User: The target is an Aspergillus protein annotated as "ADP-ribosylation".

Target sequence: MHFPSITNLLLIALATWTAASPINLEKRGDIVVGFRRVSKEQAEEYNKKGLYFDHDFEMWGKQIGKGVYTSPSRDEYEQLSDPKNWYCVIKSPSHSFASIPKAWIPEKNPSNQKRLWNQLTESHIDEYVKGLGEDPDKALRLSIMPHGRDRTRTQMLIVPDLATHKHFSVRCYEKKEDVKEGRVDYGAWGVKGEKGT

Starting minibinder: SEEEIDETIEIYRNAPEEIFRDFYWDFMNFFSAYMNHGGHPEDNEIFAGLDLDEDGVPSSEEFLEAYREFMRRFLARQ

Computed backbone of the complex, before any changes:
């Protein structure tokens, strides 16, 4: 059963109440789904336009595909980020977020051993996600985020088709202290696929 | 230090192919984490032009030169 716990929904609703500063116009029932550190320029665009994916940027080193990468906490990957970067919180309505499919992306496809991470194209990931019964363009992707030899850290990718203000809201802050939201727990989200790699 | 970078490069330049490929994938895991979680976007250019084989792996010669340049920039920012 994929329903989030009633306790988690109540705690998230209370957190949105406590996070609702005078300028924070969150709707009730929104949950925090991730965090992102970005330049001031990108943060100002997010605050003005909402969440989006810049289709014109080609990046070498995409671990689990194109999209908007998020971390599970405000400070998760602090040493990777420019100290001047702003702090963004990404939220989604709880009921619509629960209905978005979510896939765990291991380093290799367990059924055929094809490498999924860091490939030139997403064809292997597409095949794997289809094998889970989901549309690769409309499923959130989750994985280990390798941090040196530390394989305990995780990330979520919002694929380009989902990276819109229709599905997600974003608010970015210059000061770390203005982000009050706590760590996100992916374990509550009904993620498909075998974890562990 | 630049000396440590050069030592690493020499080790992997002379390594068996399988050892180099393991190093490459370990680096790619770090680099993707860096780029996706607030790293400097201009560093993308260091690796964008590498010729990749059928498995998605560049030659050791090309990659190790790119690795040297990235590590030099990365350490200078520390």
């Amino acid at each position: 059963m994929h329903f989030p716990s009633i306790t988690n929904l109540l705690l998230i609703a209370l957190a949105t109440w406590t996070a609702a500063s005078p300028i924070n116009l969150e709707k009730r029932g929104d949950i925090v789904v991730g965090f992102r550190r970005v330049s001031k320029e990108q943060a100002e665009e997010y605050n003005k336009k909402g969440l989006y994916f810049d289709h014109d940027f080609e990046m070498w080193g995409k671990q689990i595909g194109k999209g908007v990468y998020t971390s599970p906490s405000r400070d998760e990957y602090e040493q990777l980020s420019d100290p001047k970067n702003w702090y963004c919180v990404i939220k989604s309505p709880s009921h619509s977020f629960a209905s978005i499919p979510k896939a765990w992306i291991p380093e290799k496809n367990p059924s055929n051993q094809k490498r999924l991470w860091n490939q030139l194209t997403e064809s292997h990931i597409d095949e794997y996600v289809k094998g889970l019964g989901e549309d690769p363009d409309k499923a959130l992707r989750l994985s280990i985020m390798p941090h040196g030899r530390d394989r305990t850290r995780t990330q979520m990718l919002i694929v380009p088709d989902l990276a819109t203000h229709k599905h997600f809201s974003v608010r970015c802050y210059e000061k770390k202290e203005d982000v009050k939201e706590g760590r996100v727990d992916y374990g509550a989200w009904g993620v498909k696929g075998e974890k562990g790699t | 230090s630049e000396e440590e970078i050069d030592e690493t490069i020499e080790i992997y330049r002379n390594a068996p192919e399988e050892i180099f490929r393991d190093f490459y994938w370990d680096f790619m895991n770090f680099f993707s984490a860096y780029m996706n979680h607030g790293g400097h976007p201009e560093d993308n250019e260091i690796f964008a032009g590498l010729d990749l084989d059928e498995d998605g792996v560049p030659s050791s010669e090309e990659f190790l030169e790119a690795y040297r340049e990235f590590m030099r920039r990365f350490l200078a920012r520390q």

All structures and outcomes here are computed predictions, untested by experiment.

Binder Phe47, in helix 3, rests against target Trp60. True or false: Phe47 to Tyr would cost some binding.

Advisor: False; predicted binding is retained. Tyr keeps the Trp60 contact, so either aromatic ring seems to serve. The starting design remains the reference, the best so far, on which each mutant is built.

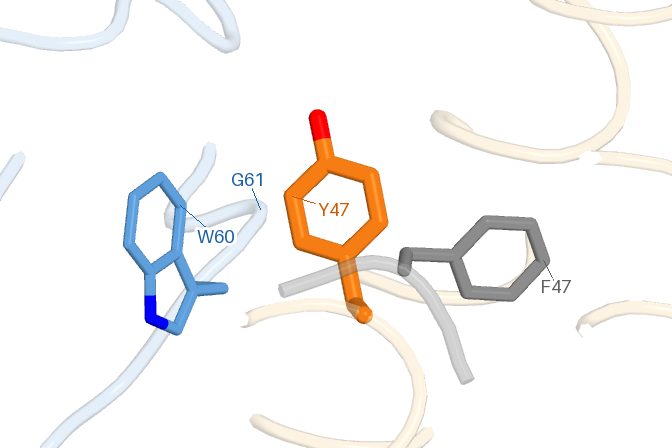
Phe47 to Tyr beside target Trp60 and Gly61, with the old side chain gray, the new one orange and target residues blue. Throughout, dashed lines are the polar contacts of just the one model drawn; only those that persist from model to model count as bonds in the text.

User: Binder Met35, in helix 2, touches target Met59. In the following loop, His37 meets target Tyr69, Ser71, Tyr77 and Met145 and hydrogen-bonds to Gln155, while Gly38 makes backbone bonds to target Asp82 and Asn85. What consequence do Met35 to Gln, His37 to Ser and Gly38 to Thr have together?

Advisor: Modelled binding becomes weaker. Gln35 only grazes target Phe57, Ser37 loses the histidine's contacts, and Thr38 touches target Ser81 but drops the Asp82 bond. Any of these could contribute.

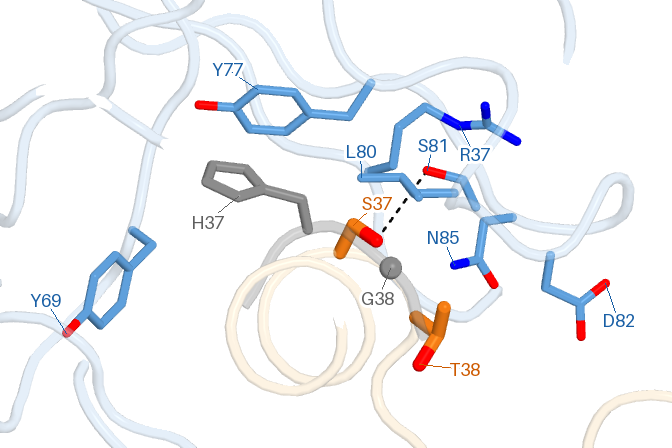
His37 to Ser and Gly38 to Thr near target Tyr77, Ser81, Asp82 and Asn85.

User: Binder Asn44, in helix 3, touches target Met59 and Trp60 and bonds to the backbone of Glu58 and Trp60. In which direction does Asn44 to Met, with His37 to Asn, push binding?

Advisor: Downward, in the prediction. Asn37 keeps target Tyr77 but loses Gln155, and Met44 retains only target Met59. Lost hydrogen bonds at either site may be responsible.

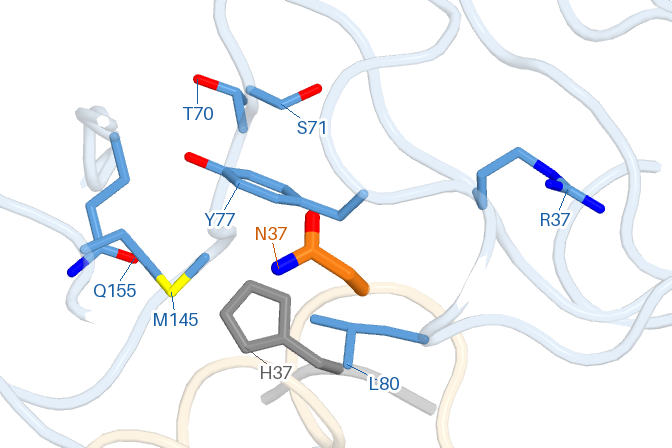
His37 to Asn near target Ser71, Tyr77 and Gln155.

User: Binder Asn29, in helix 2, bonds to target Asn118 and touches Pro146. Does the mutant combining Asn29 to Asp and Gly38 to Met lose or gain affinity?

Advisor: It loses predicted affinity. Asp29 forms a salt bridge with target Arg151 but approaches the negatively charged Glu107. Met38 reaches target Tyr77, Leu80 and Ser81, yet gives up the Asp82 backbone bond. This mutant alone cannot separate the effects.

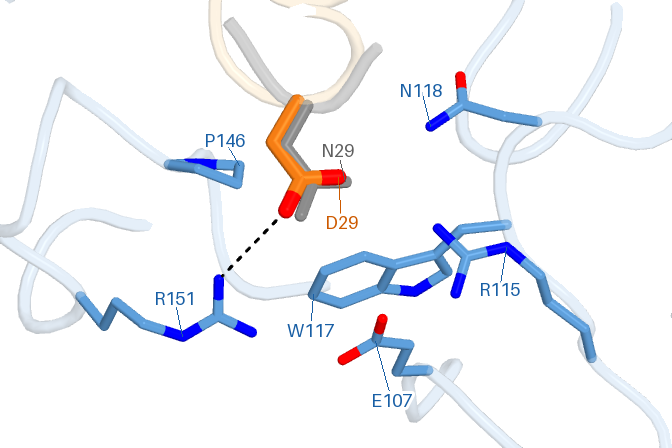
Asn29 to Asp among target Glu107, Trp117, Pro146 and Arg151.

User: True or false: Asn29 to Asp alone would cost some binding.

Advisor: False; computed binding is about the same, and the reference stands. Here Asp29 keeps target Asn118 and Pro146. That points to Gly38 to Met as the previous liability, perhaps because glycine allows a loop shape that larger residues resist.

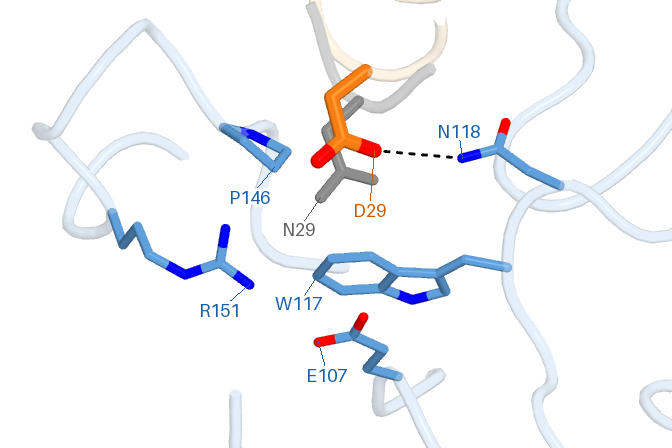
Asn29 to Asp beside target Asn118 and Pro146.

User: Binder Asn36, ending helix 2, touches target Tyr69, and binder loop residue His40 touches target Asp82. What consequence do Asn36 to Gln and His40 to Phe have?

Advisor: Predicted binding becomes stronger, and both mutations enter the reference. Gln36 keeps Tyr69, bonds through its backbone to target Arg36, and reaches the backbone of target Gly61, plausibly thanks to its longer side chain. Phe40 still lies against Asp82. Neither can be credited alone.

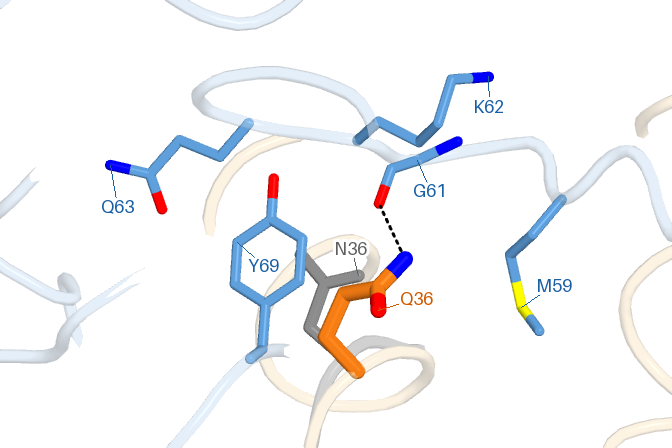
Asn36 to Gln near target Gly61 and Tyr69.

User: In which direction does Phe47 to Ser, at the contact with target Trp60, push binding?

Advisor: Downward, as modelled. Ser still touches Trp60, but a small polar side chain probably covers the indole less well than an aromatic ring.

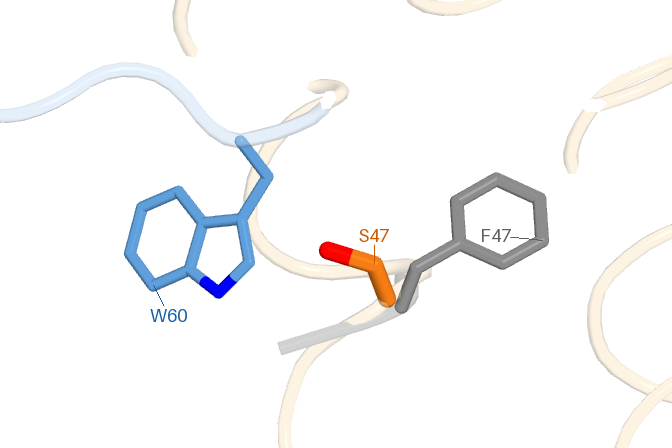
Phe47 to Ser beside target Trp60, with the old binder overlaid on the new pose.

User: Binder His37 now sits among target Tyr69, Thr70, Ser71 and Tyr77, still bonded to Gln155. Does combining Met35 to Leu, His37 to Phe and Phe40 to His lose or gain affinity?

Advisor: It is predicted to lose affinity. Leu35 keeps target Met59, and His40 only brushes target Asp82. Phe37 retains the packing, but its ring cannot hydrogen-bond to Gln155. That bond may matter, though reverting position 40 could also hurt.

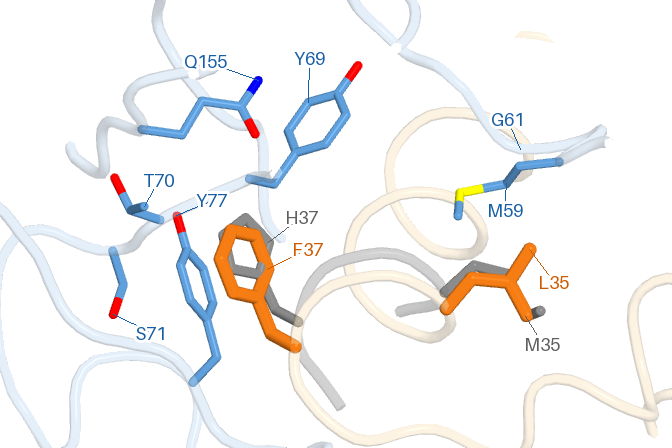
His37 to Phe and Met35 to Leu near target Met59, Tyr77 and Gln155.

User: Binder Met28, in helix 2, contacts target Trp60 and Asn118. True or false: Met28 to Gln with His37 to Glu would cost some binding.

Advisor: True, modelled binding falls. Gln28 touches target Trp60 and Gln119. Glu37 bonds to target Ser71 and Ser81 but loses Gln155, and binder Gly38 loses its bond to target Asp82. The disturbed loop is a plausible cause, though not isolated.

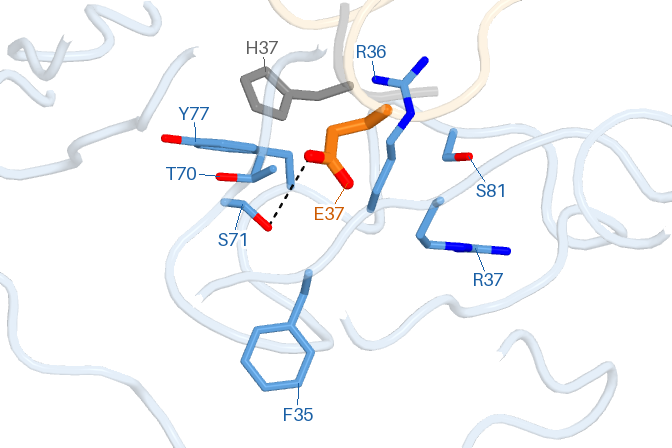
His37 to Glu near target Ser71, Tyr77 and Ser81.

User: What consequence do His37 to Gln and Phe40 to Asn have, at the contacts with target Gln155 and Asp82?

Advisor: Computed binding becomes weaker. Gln37 touches target Tyr77 and Met145 without bonding to Gln155, and Asn40 makes no lasting contact. An amide may replace the histidine ring poorly, but either mutation could contribute.

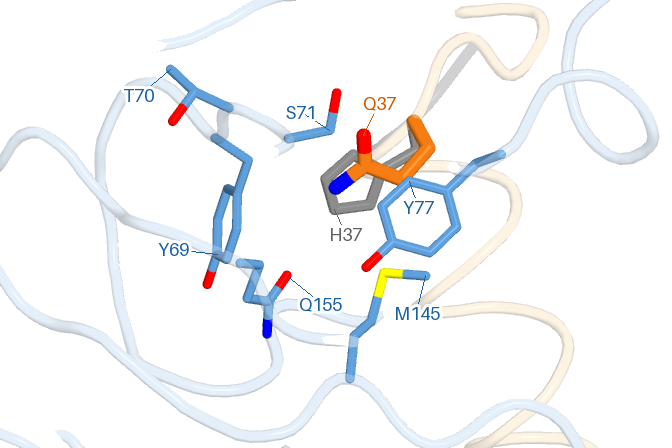
His37 to Gln near target Tyr77, Met145 and Gln155.

User: In binder helix 2, Ala33 touches target Met145, and Met35 touches target Met59. In which direction do Ala33 to Met and Met35 to Gln push binding?

Advisor: Downward, by prediction. Met33 adds target Tyr77, Leu80 and His147, while Gln35 keeps Met59. The contacts do not explain the loss.

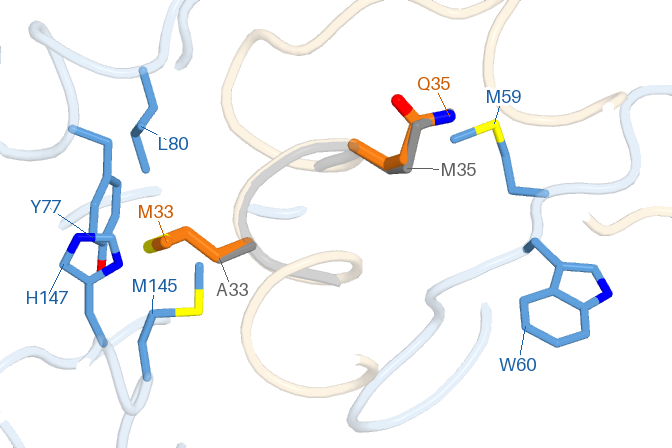
Ala33 to Met and Met35 to Gln near target Met59, Tyr77 and Met145, with the old binder overlaid on the new pose.

User: Binder Asn44 now touches target Met59 and Trp60, bonding to the latter's backbone, and binder loop residue Leu50 grazes Trp60. Does Asn44 to His with Leu50 to Asp lose or gain affinity?

Advisor: It loses expected affinity. His44 keeps only Met59, Asp50 has no stable contact, and binder Leu52 leaves target Leu120. A looser hold around Trp60 may be the cause.

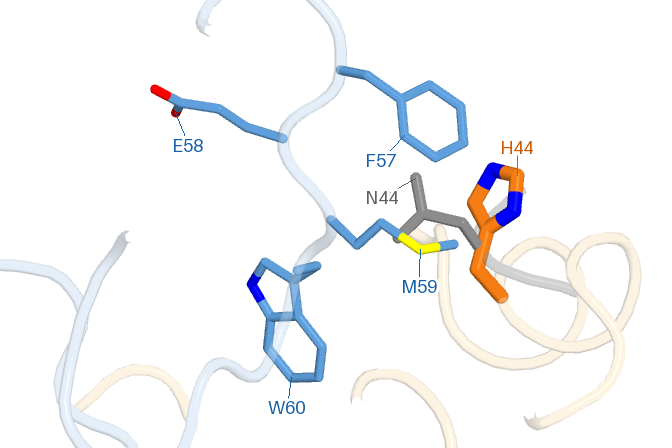
Asn44 to His near target Met59 and Trp60.

User: Binder Glu4, in helix 1, and Ala48, in helix 3, have no lasting target contacts, while Met35 meets target Met59. True or false: Glu4 to Leu, Met35 to Ile and Ala48 to Val would cost some binding.

Advisor: False; it gains predicted binding and becomes the reference. Leu4 stays off the interface, Ile35 meets target Gly61, and Val48 brushes target Glu58 and Trp60. Binder Phe47 also gains a backbone bond to Trp60. The fit along this target loop may improve, but no mutation is isolated.

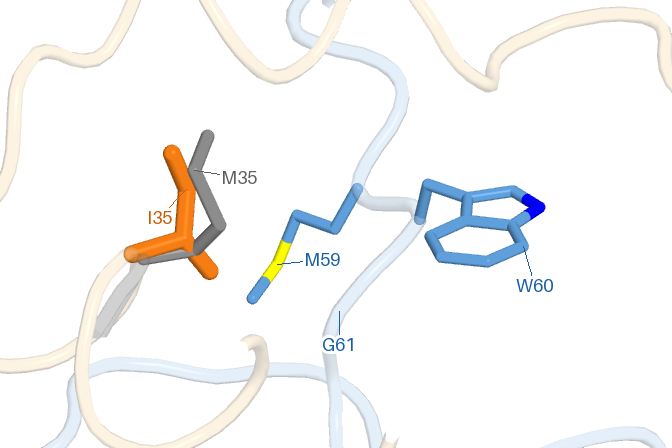
Met35 to Ile beside target Met59, Trp60 and Gly61.

User: With binder Phe47 now both packed against and bonded to target Trp60, what consequence does Phe47 to Ala have?

Advisor: Predicted binding becomes much weaker. Ala still touches Trp60, but the backbone bond disappears, and binder Phe31 and Ile35 leave target Gly61. Together with Tyr and Ser, this suggests that a large ring here supports the surrounding interface.

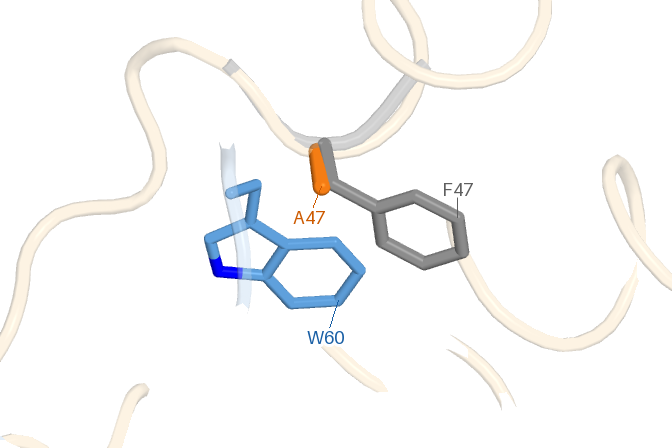
Phe47 to Ala beside target Trp60.

User: Binder Gly38 now makes backbone bonds to target Ser81, Asp82 and Asn85, and binder Phe63, in helix 4, grazes target Trp60. In which direction do Gly38 to Lys and Phe63 to Ser push binding?

Advisor: Sharply downward, in the prediction. Lys38 engages target Leu80 and keeps Asn85, but loses Ser81 and Asp82. Ser63 has no stable target contact. The loop probably fits less well, and removing Phe63 might also loosen the binder's own packing.

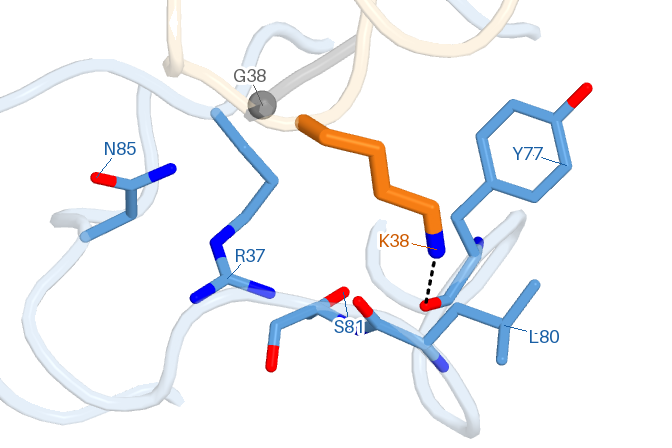
Gly38 to Lys near target Leu80, Ser81 and Asn85.

User: Binder Met28 now lies against target Trp60 and Gln119. Does Met28 to Ser lose or gain affinity?

Advisor: It gains predicted affinity and becomes the reference. Ser28 touches target Asn118, binder Ser32 gains target Lys62 and a bond to the Gln63 backbone, and binder Pro41 meets target Phe57. The smaller side chain may let helix 2 settle more favorably, even though binder Ile35 leaves target Gly61 and His37 leaves target Tyr69.

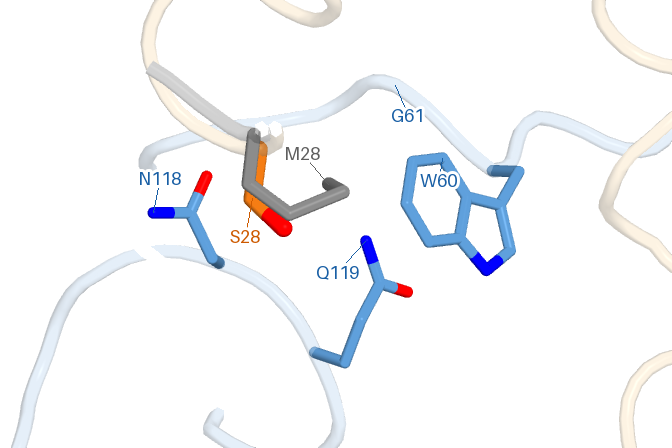
Met28 to Ser near target Trp60, Asn118 and Gln119.

User: Which design is best overall?

Advisor: The one carrying Glu4 to Leu, Met28 to Ser, Met35 to Ile, Asn36 to Gln, His40 to Phe and Ala48 to Val. It is predicted to bind far better than the start, with a confidently modelled interface.

Final sequence: SEELIDETIEIYRNAPEEIFRDFYWDFSNFFSAYIQHGGFPEDNEIFVGLDLDEDGVPSSEEFLEAYREFMRRFLARQ

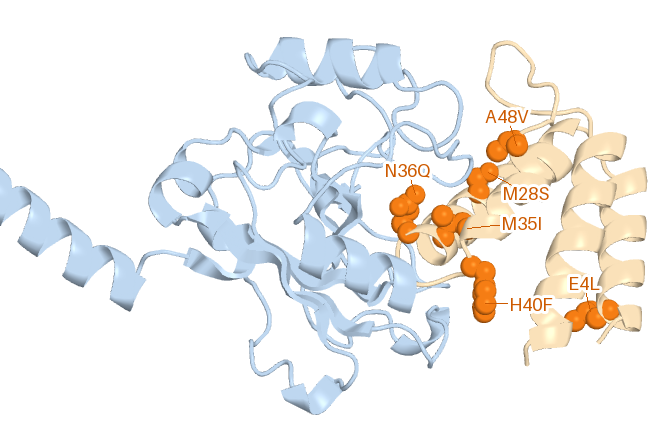
The final complex, with the target pale blue, the binder pale orange and side chains that differ from the start as orange spheres.

User: What does this target want from a binder?

Advisor: The predictions favor aromatic packing around target Trp60, supplied by binder Tyr24, Phe31 and Phe47. Position 47 also accepts Tyr. Nearby, the amides of binder Gln36 and Asn44 suit the exposed backbone of that target loop.

In the binder loop, they favor His37, which combines ring packing with a bond to target Gln155, and Gly38, whose backbone meets target Asp82 and Asn85. Every mutant replacing either fares worse, although each carries other mutations too.

Along binder helix 2, they favor a small Ser at 28 and accept Asn or Asp at 29, both facing target Asn118. Gln36 with Phe40, and Leu4 with Ile35 and Val48, are supported only as sets.

The predictions argue against small residues at 47 and, less directly, against side chains at 38 or giving up the hydrogen bonds at 37 and 44.